Substitutions in a nanobody modelled against an anti-sigma F factor antagonist

A methionine followed by a serine and a glycine, at the point where a helix gives way to a loop, is the most distinctive feature of the site examined here. Methionine is greasy and flexible, the serine is small and polar, and the glycine has no side chain at all, so a binder meets very different chemistry within three residues. The target is the anti-sigma F factor antagonist from a Thermoanaerobacterales bacterium, possibly one domain of it, and the binder is a nanobody. The structures are models, and each reported change in binding is a prediction rather than a measurement. Numbering runs sequentially along each chain, so binder positions do not follow an antibody scheme.

Target sequence: MDVVIIKLDHDMIKVNLKGEIDHHASLILREEIDNYIEKHRVKKILFNFKDVSFMDSSGVGMIIGRYKKLQNVGGKIGVVNLAPKIERIFQMSGLFSLISNFNDEKEAIDKL

Starting nanobody sequence: QVQLVESGGGLVQPGGSLRLSCAASGFSVRKHTMSWVRQAPGEGFEWVSSILPDGGTFDGDSAKGRFTTSRDDAKNTLYLQMSNLQPEDTGVYYCATFGANKKEGLKSSWGQGTQVTVSS

Modelled complex:
Amino acid sequence: MDVVIIKLDHDMIKVNLKGEIDHHASLILREEIDNYIEKHRVKKILFNFKDVSFMDSSGVGMIIGRYKKLQNVGGKIGVVNLAPKIERIFQMSGLFSLISNFNDEKEAIDKL
Amino acid sequence: QVQLVESGGGLVQPGGSLRLSCAASGFSVRKHTMSWVRQAPGEGFEWVSSILPDGGTFDGDSAKGRFTTSRDDAKNTLYLQMSNLQPEDTGVYYCATFGANKKEGLKSSWGQGTQVTVSS
Repeated sequence: MDVVIIKLDHDMIKVNLKGEIDHHASLILREEIDNYIEKHRVKKILFNFKDVSFMDSSGVGMIIGRYKKLQNVGGKIGVVNLAPKIERIFQMSGLFSLISNFNDEKEAIDKL
Repeated sequence: QVQLVESGGGLVQPGGSLRLSCAASGFSVRKHTMSWVRQAPGEGFEWVSSILPDGGTFDGDSAKGRFTTSRDDAKNTLYLQMSNLQPEDTGVYYCATFGANKKEGLKSSWGQGTQVTVSS
């Protein structure tokens, strides 16, 4: 599991995810993203799932936790490039009621 | 105003059972996807299960075969029936609505949680 965080704007980041988001990866992602949020006063996160092959309930929880953290500052979360298998997890868990699914990064930047 | 209040947690021995309740007000549980989420001490959140408006349920990996999510539309209440509890199930259990009023619903769509402790 690899993660690359890219600053898109003064309060917006893109999180490029690669590999499998299991329990172990979710703990690493929590720590890295939370540190970045606090250091850079992040309010908007765009998760890029282009290279994500697997996600379980811990990965759902990781996203929920970041949403709850950002809710305190009126922040928002979006996602792009969900494979159909991963998109189904978002649907079944109810994540699309909390976060937005965009067609591409440009739409996300415009609307998020 | 949207409120969710969890209850029914407690201390149980391994193999035991608990039934958690989530009383909702300010919106109809029937109209939204409702979920149970848990957080173990020092850990991140883990999705436990969801129930959709049509009554269909979906379980996270750790809940399959042991937990049943249901709701009582007349009481506007969500339930989580837990069986064969193990120490790994210890944590704070939250109910959440993932389809409440998007202007205000998300900020008030979490409960305070109810503690479940599985220990001998």

In the starting model, the methionine is the target's M92, and the binder's F58, in CDR2, packs against it. Next to it, the side chain of the binder's S50 hydrogen-bonds to the backbone of the target's S93. In CDR3, F98 rests on the target's G94 and L98, and L106 also meets L98. The framework contributes heavily. F45 and W110 lie against the target helix containing I64, G65 and K68, W47 covers the target's S57, V60 and S93, and E43 and E46 hydrogen-bond to the target's H23 and S57. The binder's D61 bonds to the backbone of S57 but sits close to the target's D56, which carries the same charge. Each round below substitutes one or more residues in the running best, the design that has ranked highest so far.

Round 1 makes N101→S in CDR3. The asparagine has no lasting contact with the target. The design ranks better and becomes the running best. The new serine has no lasting contact either, so the contacts do not explain the predicted gain.

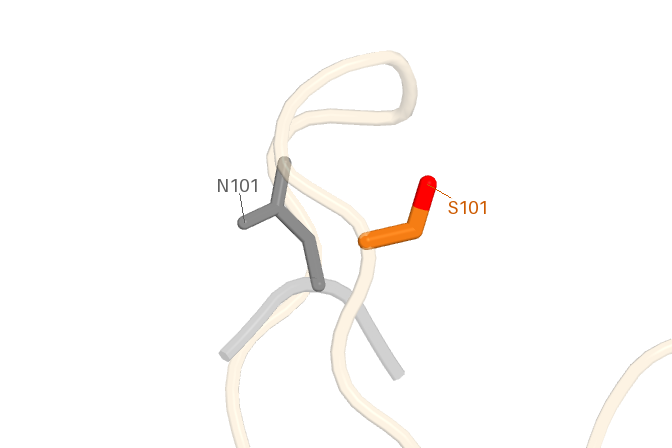
N101→S in CDR3, old side chain gray and new one orange, with no target residue close enough to be drawn. Throughout, dashed lines are the polar contacts of just the one model drawn; the text follows the consensus of the predictions, so the two can differ.

Round 2 combines T33→D in CDR1 with S50→V in CDR2. T33 only grazes the target's G94, while S50 holds the hydrogen bond to the backbone of S93. Predicted binding is greatly reduced, and the running best stays. The model gives no reliable placement for the altered binder, so its new contacts cannot be read. Valine's side chain cannot form the hydrogen bond that serine made, which may contribute, but the two substitutions are not separated.

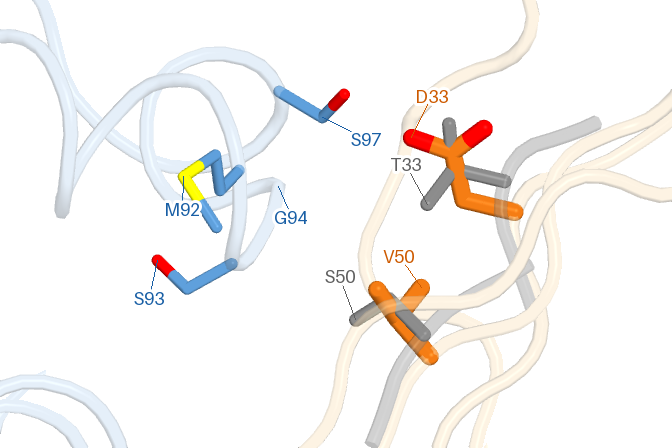
T33→D and S50→V near the target's M92, S93, G94 and S97.

Round 3 makes F58→L in CDR2, replacing the aromatic ring that packs on the target's M92 with a smaller aliphatic side chain. This is predicted to impair binding, and the running best is kept. Again the placement is not reliable enough to describe new contacts. The likely reason is the loss of the broad aromatic surface facing the methionine.

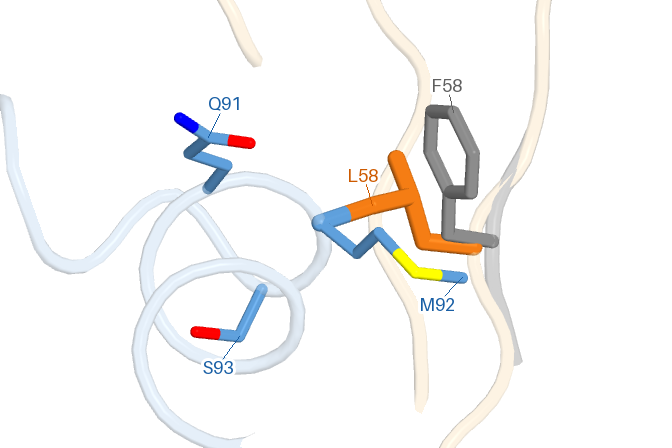
F58→L beside the target's Q91, M92 and S93.

Round 4 brings three substitutions: S35→V in CDR1, L52→H in CDR2 and S108→N in CDR3. S35 brushes the target's S93, L52 has no lasting contact, and S108 lightly touches Y67, Q71 and L98. The trio ranks far better and becomes the running best. H52 now hydrogen-bonds to the backbone of the target's M92, and the unchanged S50 packs on S93 as well as bonding to its backbone. V35 still only brushes S93, and N108 has no lasting contact. The polar histidine offers a plausible source of the gain, but nothing here separates it from its two companions.

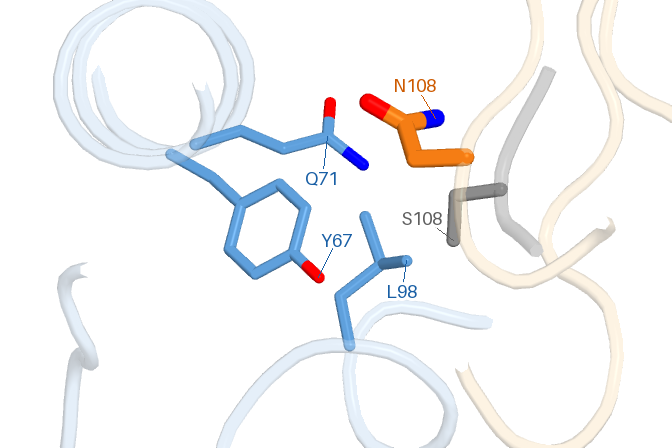
S108→N near the target's Y67, Q71 and L98.

Round 5 pairs F98→V with K107→R, both in CDR3. In the running best, F98 packs on the target's I64, G94 and L98, while K107 has no lasting contact. The pair is expected to reduce affinity by a wide margin, and it is not carried forward. V98 keeps G94 and L98 and gains S97, including a hydrogen bond from its own backbone, but it no longer reaches I64. R107 only grazes Q71. The smaller side chain at 98 probably fills less of the greasy surface, though the arginine may share the blame.

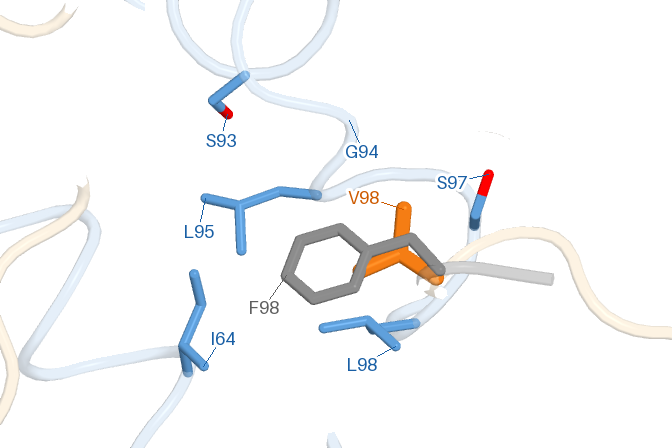
F98→V among the target's I64, S93, G94, L95, S97 and L98.

Round 6 makes N108→K in CDR3, at a position with no lasting contact in the running best. The design ranks far worse and is set aside. The lysine makes no lasting contact either, so the contacts offer no explanation.

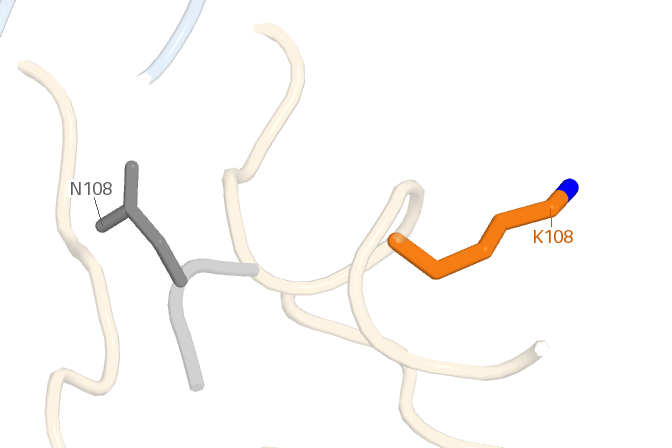
N108→K, with the old binder laid onto the new pose and no target residue close enough to be drawn.

Round 7 joins V29→F in CDR1 with K107→E and N108→P in CDR3. None of the three original residues has a lasting contact with the target. Predicted binding is much reduced, and the running best stands. The binder settles in a different pose, in which E107 forms a salt bridge with the target's R88 and P108 packs on M92, while F29 touches nothing lasting. The added salt bridge evidently does not make up for whatever the shift costs, and the round cannot say which substitution causes it.

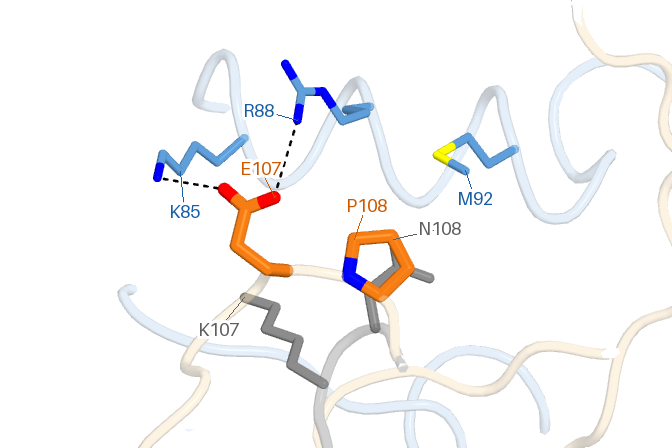
K107→E and N108→P near the target's K85, R88 and M92, with the old binder laid onto the new pose.

Round 8 returns to the phenylalanine on the target's M92 with F58→V. The substitution ranks worse, and the running best is unchanged. V58 still packs on M92, but the neighboring W47 loses its own contact with that methionine. A small aliphatic side chain probably covers the methionine less fully than the aromatic ring does.

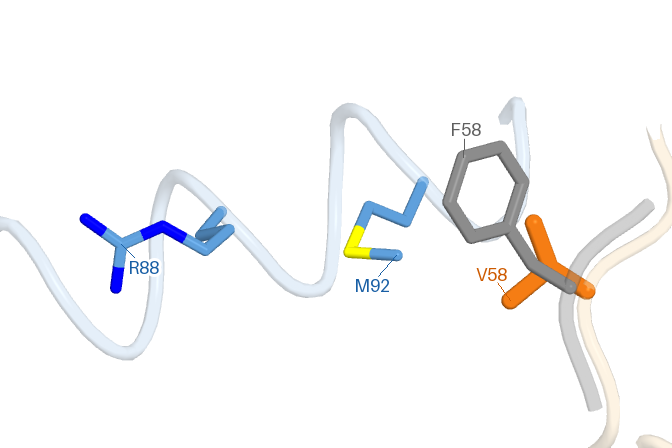
F58→V near the target's R88 and M92.

Round 9 makes N108→E, placing a negative charge where the asparagine had no lasting contact. It is predicted to impair binding severely and is not kept. E108 gains no lasting contact, and S50 no longer packs on the target's S93. Since lysine also fares badly here, a charge of either sign seems unwelcome, perhaps because nothing on the target engages it.

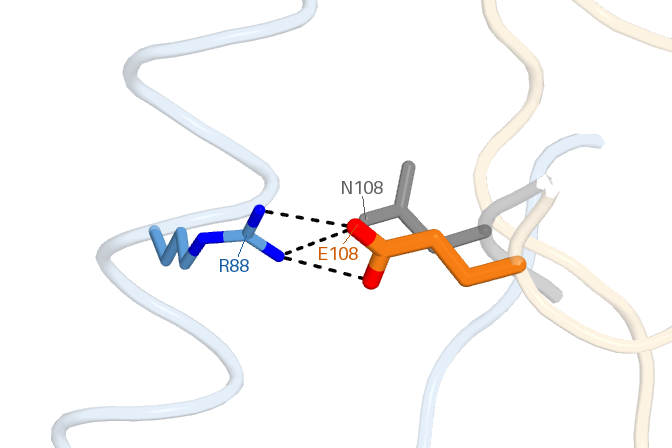
N108→E near the target's R88, with the old binder laid onto the new pose.

Round 10 combines F98→V with K102→Q in CDR3. F98 packs on the target's I64, G94 and L98, and K102 has no lasting contact. The pair ranks far worse, leaving the running best in place. V98 holds G94 and L98 but again loses I64, Q102 gains nothing, and D61 no longer packs on the target's D56. As in the earlier pairing, the smaller side chain at 98 is a plausible cause but is not isolated.

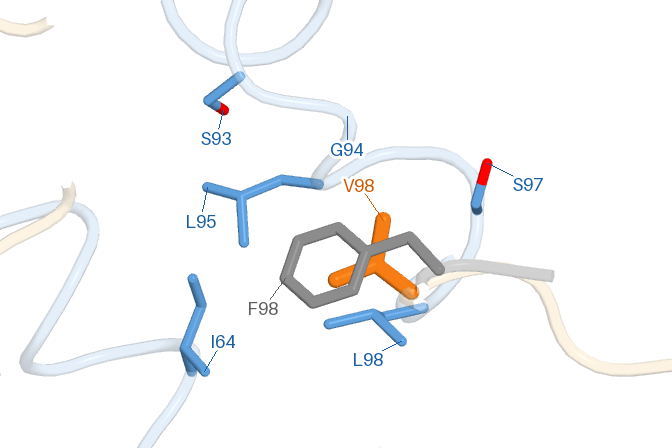
F98→V near the target's I64, S93, G94, L95, S97 and L98.

Round 11 makes F98→G and G99→M, two neighbors in CDR3. F98 has the contacts just described, and G99 grazes the target's S97. Predicted binding is essentially unchanged, and the running best is retained. This is surprising, because G98 only skims S97 and L98, and M99 does no more than graze S97. The contacts do not explain how the design holds its rank.

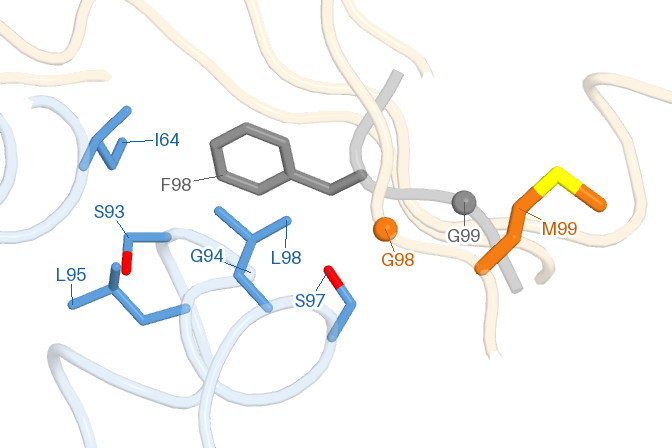
F98→G and G99→M near the target's I64, S93, G94, L95, S97 and L98.

Round 12 groups V35→S in CDR1 with T57→V and F58→Y in CDR2. V35 brushes the target's S93, T57 has no lasting contact, and F58 packs on M92. The trio is expected to reduce affinity, and the running best remains. S35 brushes S93 as before, V57 touches nothing lasting, and Y58 still packs on M92, while D61 loses its packing on D56. Tyrosine keeps the aromatic ring but adds a polar hydroxyl, which may not suit the greasy methionine. The other two substitutions could equally matter.

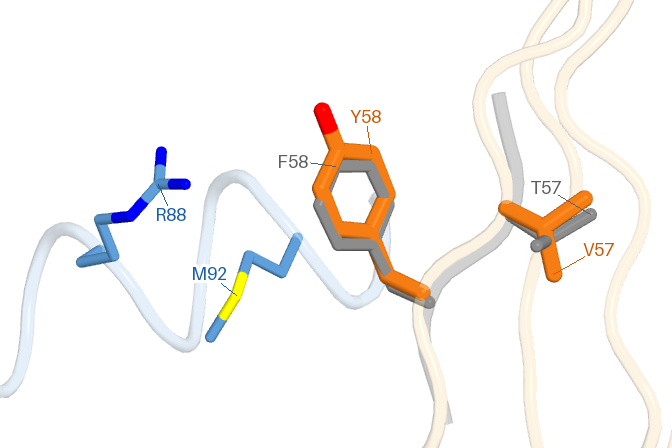
T57→V and F58→Y near the target's R88 and M92.

Round 13 repeats F58→L, now in the improved background where F58 still packs on the target's M92. Predicted binding is greatly reduced, and the substitution is rejected. This time the placement can be read: L58 does pack on M92, but W47 loses its contact there. Touching the methionine is therefore not enough, and the aromatic side chain seems to support the surrounding packing better than leucine does.

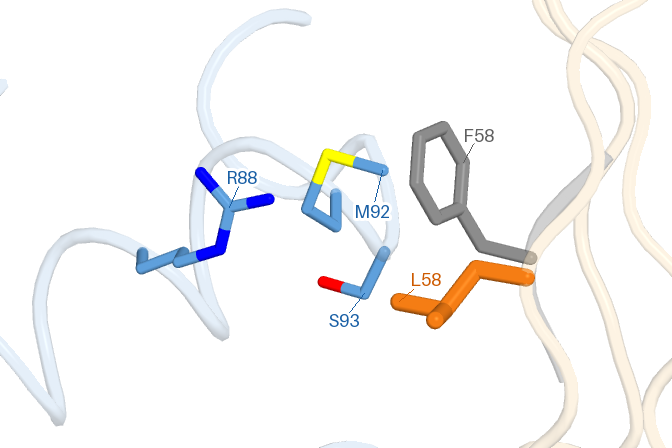
F58→L near the target's R88, M92 and S93.

Round 14 makes N108→P, alone this time, at the position without a lasting contact. The design ranks better and becomes the running best. P108 packs on the target's Y67 and L98, and its backbone hydrogen-bonds to Q71. F45 also reaches I64, and W110 gains a hydrogen bond to Q71. An uncharged, compact, largely nonpolar side chain plausibly suits this patch. The result also suggests that proline alone did not sink the earlier trio.

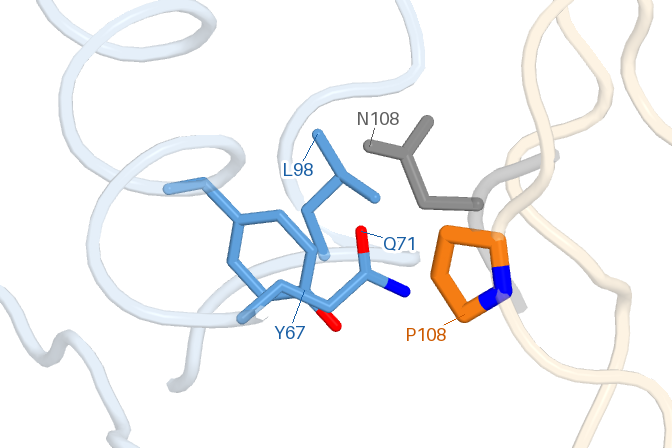
N108→P near the target's Y67, Q71 and L98.

Round 15 makes T33→I in CDR1, where the threonine grazes the target's G94 and S97. Predicted binding is unchanged to within a small margin, so the running best stays. I33 packs on G94, and H52 now packs on M92. The extra greasy contact appears to bring little net benefit.

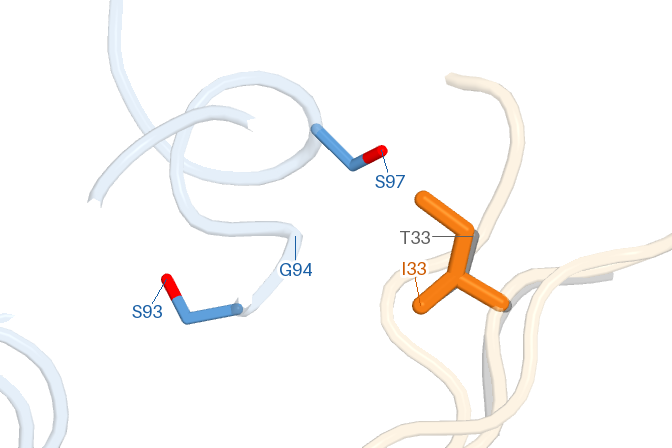
T33→I near the target's S93, G94 and S97.

Round 16 joins H52→L in CDR2 with F98→M and K102→D in CDR3. H52 hydrogen-bonds to the backbone of the target's M92, F98 packs on I64, G94 and L98, and K102 has no lasting contact. The trio ranks far worse and is dropped. L52 makes no lasting contact, M98 keeps I64 and L98 but loses G94, and D102 touches nothing lasting. Leucine's side chain cannot replace histidine's hydrogen bond, a likely part of the loss, although three changes are mixed together.

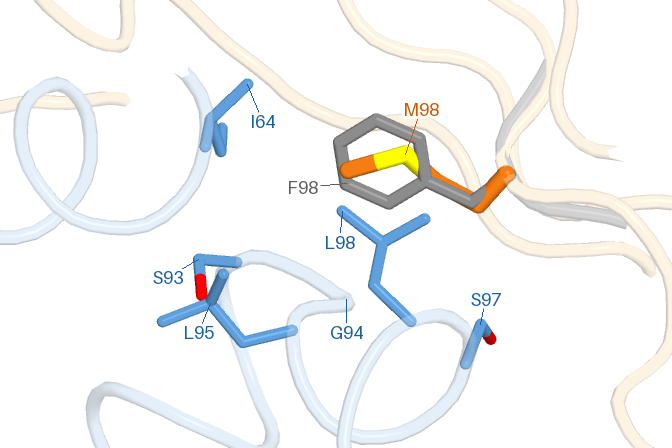
F98→M near the target's I64, S93, G94, L95, S97 and L98.

Round 17 pairs H32→Y in CDR1 with E104→G in CDR3. Neither original residue has a lasting contact with the target. The pair is predicted to improve binding and becomes the running best. Y32 and G104 make no lasting contact themselves, but F98 now also packs on the target's L95 and S97, while the backbone of G42 gives up a hydrogen bond to R30. The wider reach of F98 may account for the gain, though how either substitution produces it is unclear.

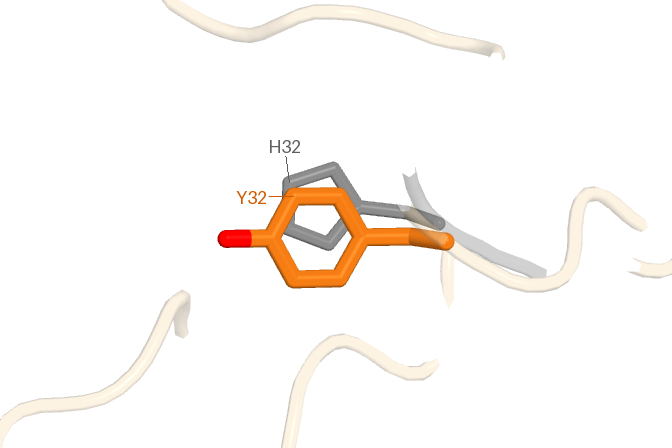
H32→Y in CDR1, with no target residue close enough to be drawn.

Round 18 combines S50→N and F58→I in CDR2 with S101→D in CDR3. S50 bonds to the backbone of the target's S93 and packs on it, F58 packs on M92, and S101 grazes F96 and S97. Predicted binding is much reduced, and the running best is kept. N50 bonds to the backbones of both M92 and S93, and I58 still packs on M92, but H52 loses its bond to M92, F98 loses L95, and D101 makes no lasting contact. The larger asparagine may displace H52 from its partner, but the round cannot assign the loss to any one substitution.

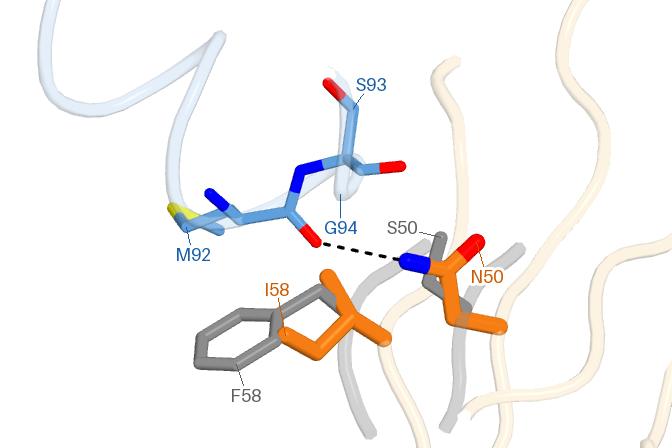
S50→N and F58→I near the target's M92, S93 and G94.

Round 19 makes V35→T in CDR1 together with F58→L in CDR2. V35 brushes the target's S93, and F58 packs on M92. The pair ranks far worse, and the running best is retained. T35 brushes S93 and L58 packs on M92, yet F98 loses L95 and S97, and D61 loses a hydrogen bond to S57. Leucine's poor showing on its own makes it a likely contributor, while the effect of threonine remains unknown.

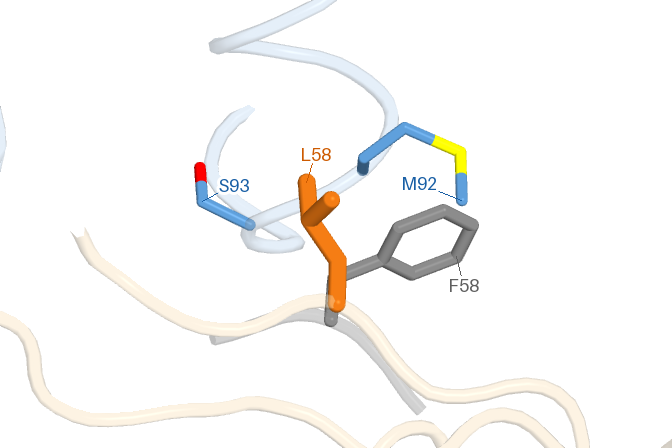
F58→L near the target's M92 and S93.

The best design overall is the one produced in round 17, and it ranks far better than the starting nanobody. It carries H32→Y, S35→V, L52→H, N101→S, E104→G and S108→P, and its modelled interface is confident.

Final nanobody sequence: QVQLVESGGGLVQPGGSLRLSCAASGFSVRKYTMVWVRQAPGEGFEWVSSIHPDGGTFDGDSAKGRFTTSRDDAKNTLYLQMSNLQPEDTGVYYCATFGASKKGGLKPSWGQGTQVTVSS

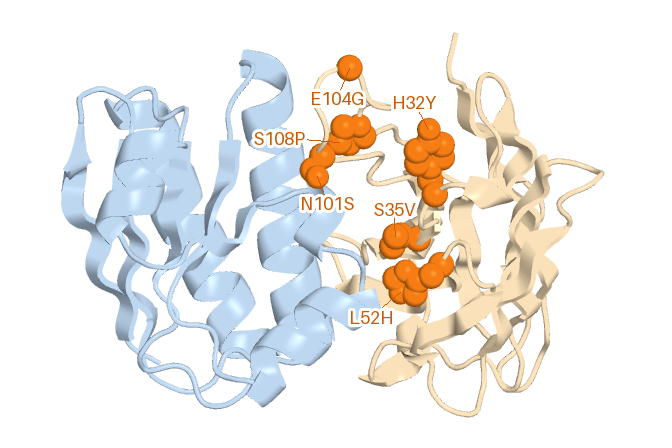
The whole final complex, target pale blue and binder pale orange, with the side chains that differ from the start shown as orange spheres.

Taken together, the predictions favor a binder that covers the target's M92 with an aromatic side chain. Phenylalanine at 58 is the clearest case: leucine and valine each rank worse on their own, even when they still touch the methionine. Isoleucine and tyrosine also fail, but only in company. Beside it, the predictions favor small, polar S50 bonded to the backbone of S93, and a histidine at 52 that can bond to the backbone of M92. Neither preference is isolated by a single substitution.

At 108, facing Y67, Q71 and L98, the predictions favor proline and disfavor charge, since lysine and glutamate both rank far worse alone. At 98, a large greasy side chain suits the surface formed by I64, G94, L95 and L98, and designs with valine or methionine there fall sharply. That lesson keeps its doubt, because those changes never came alone and glycine paired with M99 holds its rank. Position 33 tolerates isoleucine, while aspartate has been tried only alongside a second change.

The framework residues E43, F45, E46, W47 and W110 carry much of the modelled interface and are never substituted, so keeping them is prudent rather than proven. D61 is also untested, and its closeness to the target's D56 remains a possible weakness. Finally, the gains that came with S101, Y32 and G104 arise without lasting contacts of their own, a reminder that a contact list does not capture everything the predictions reward.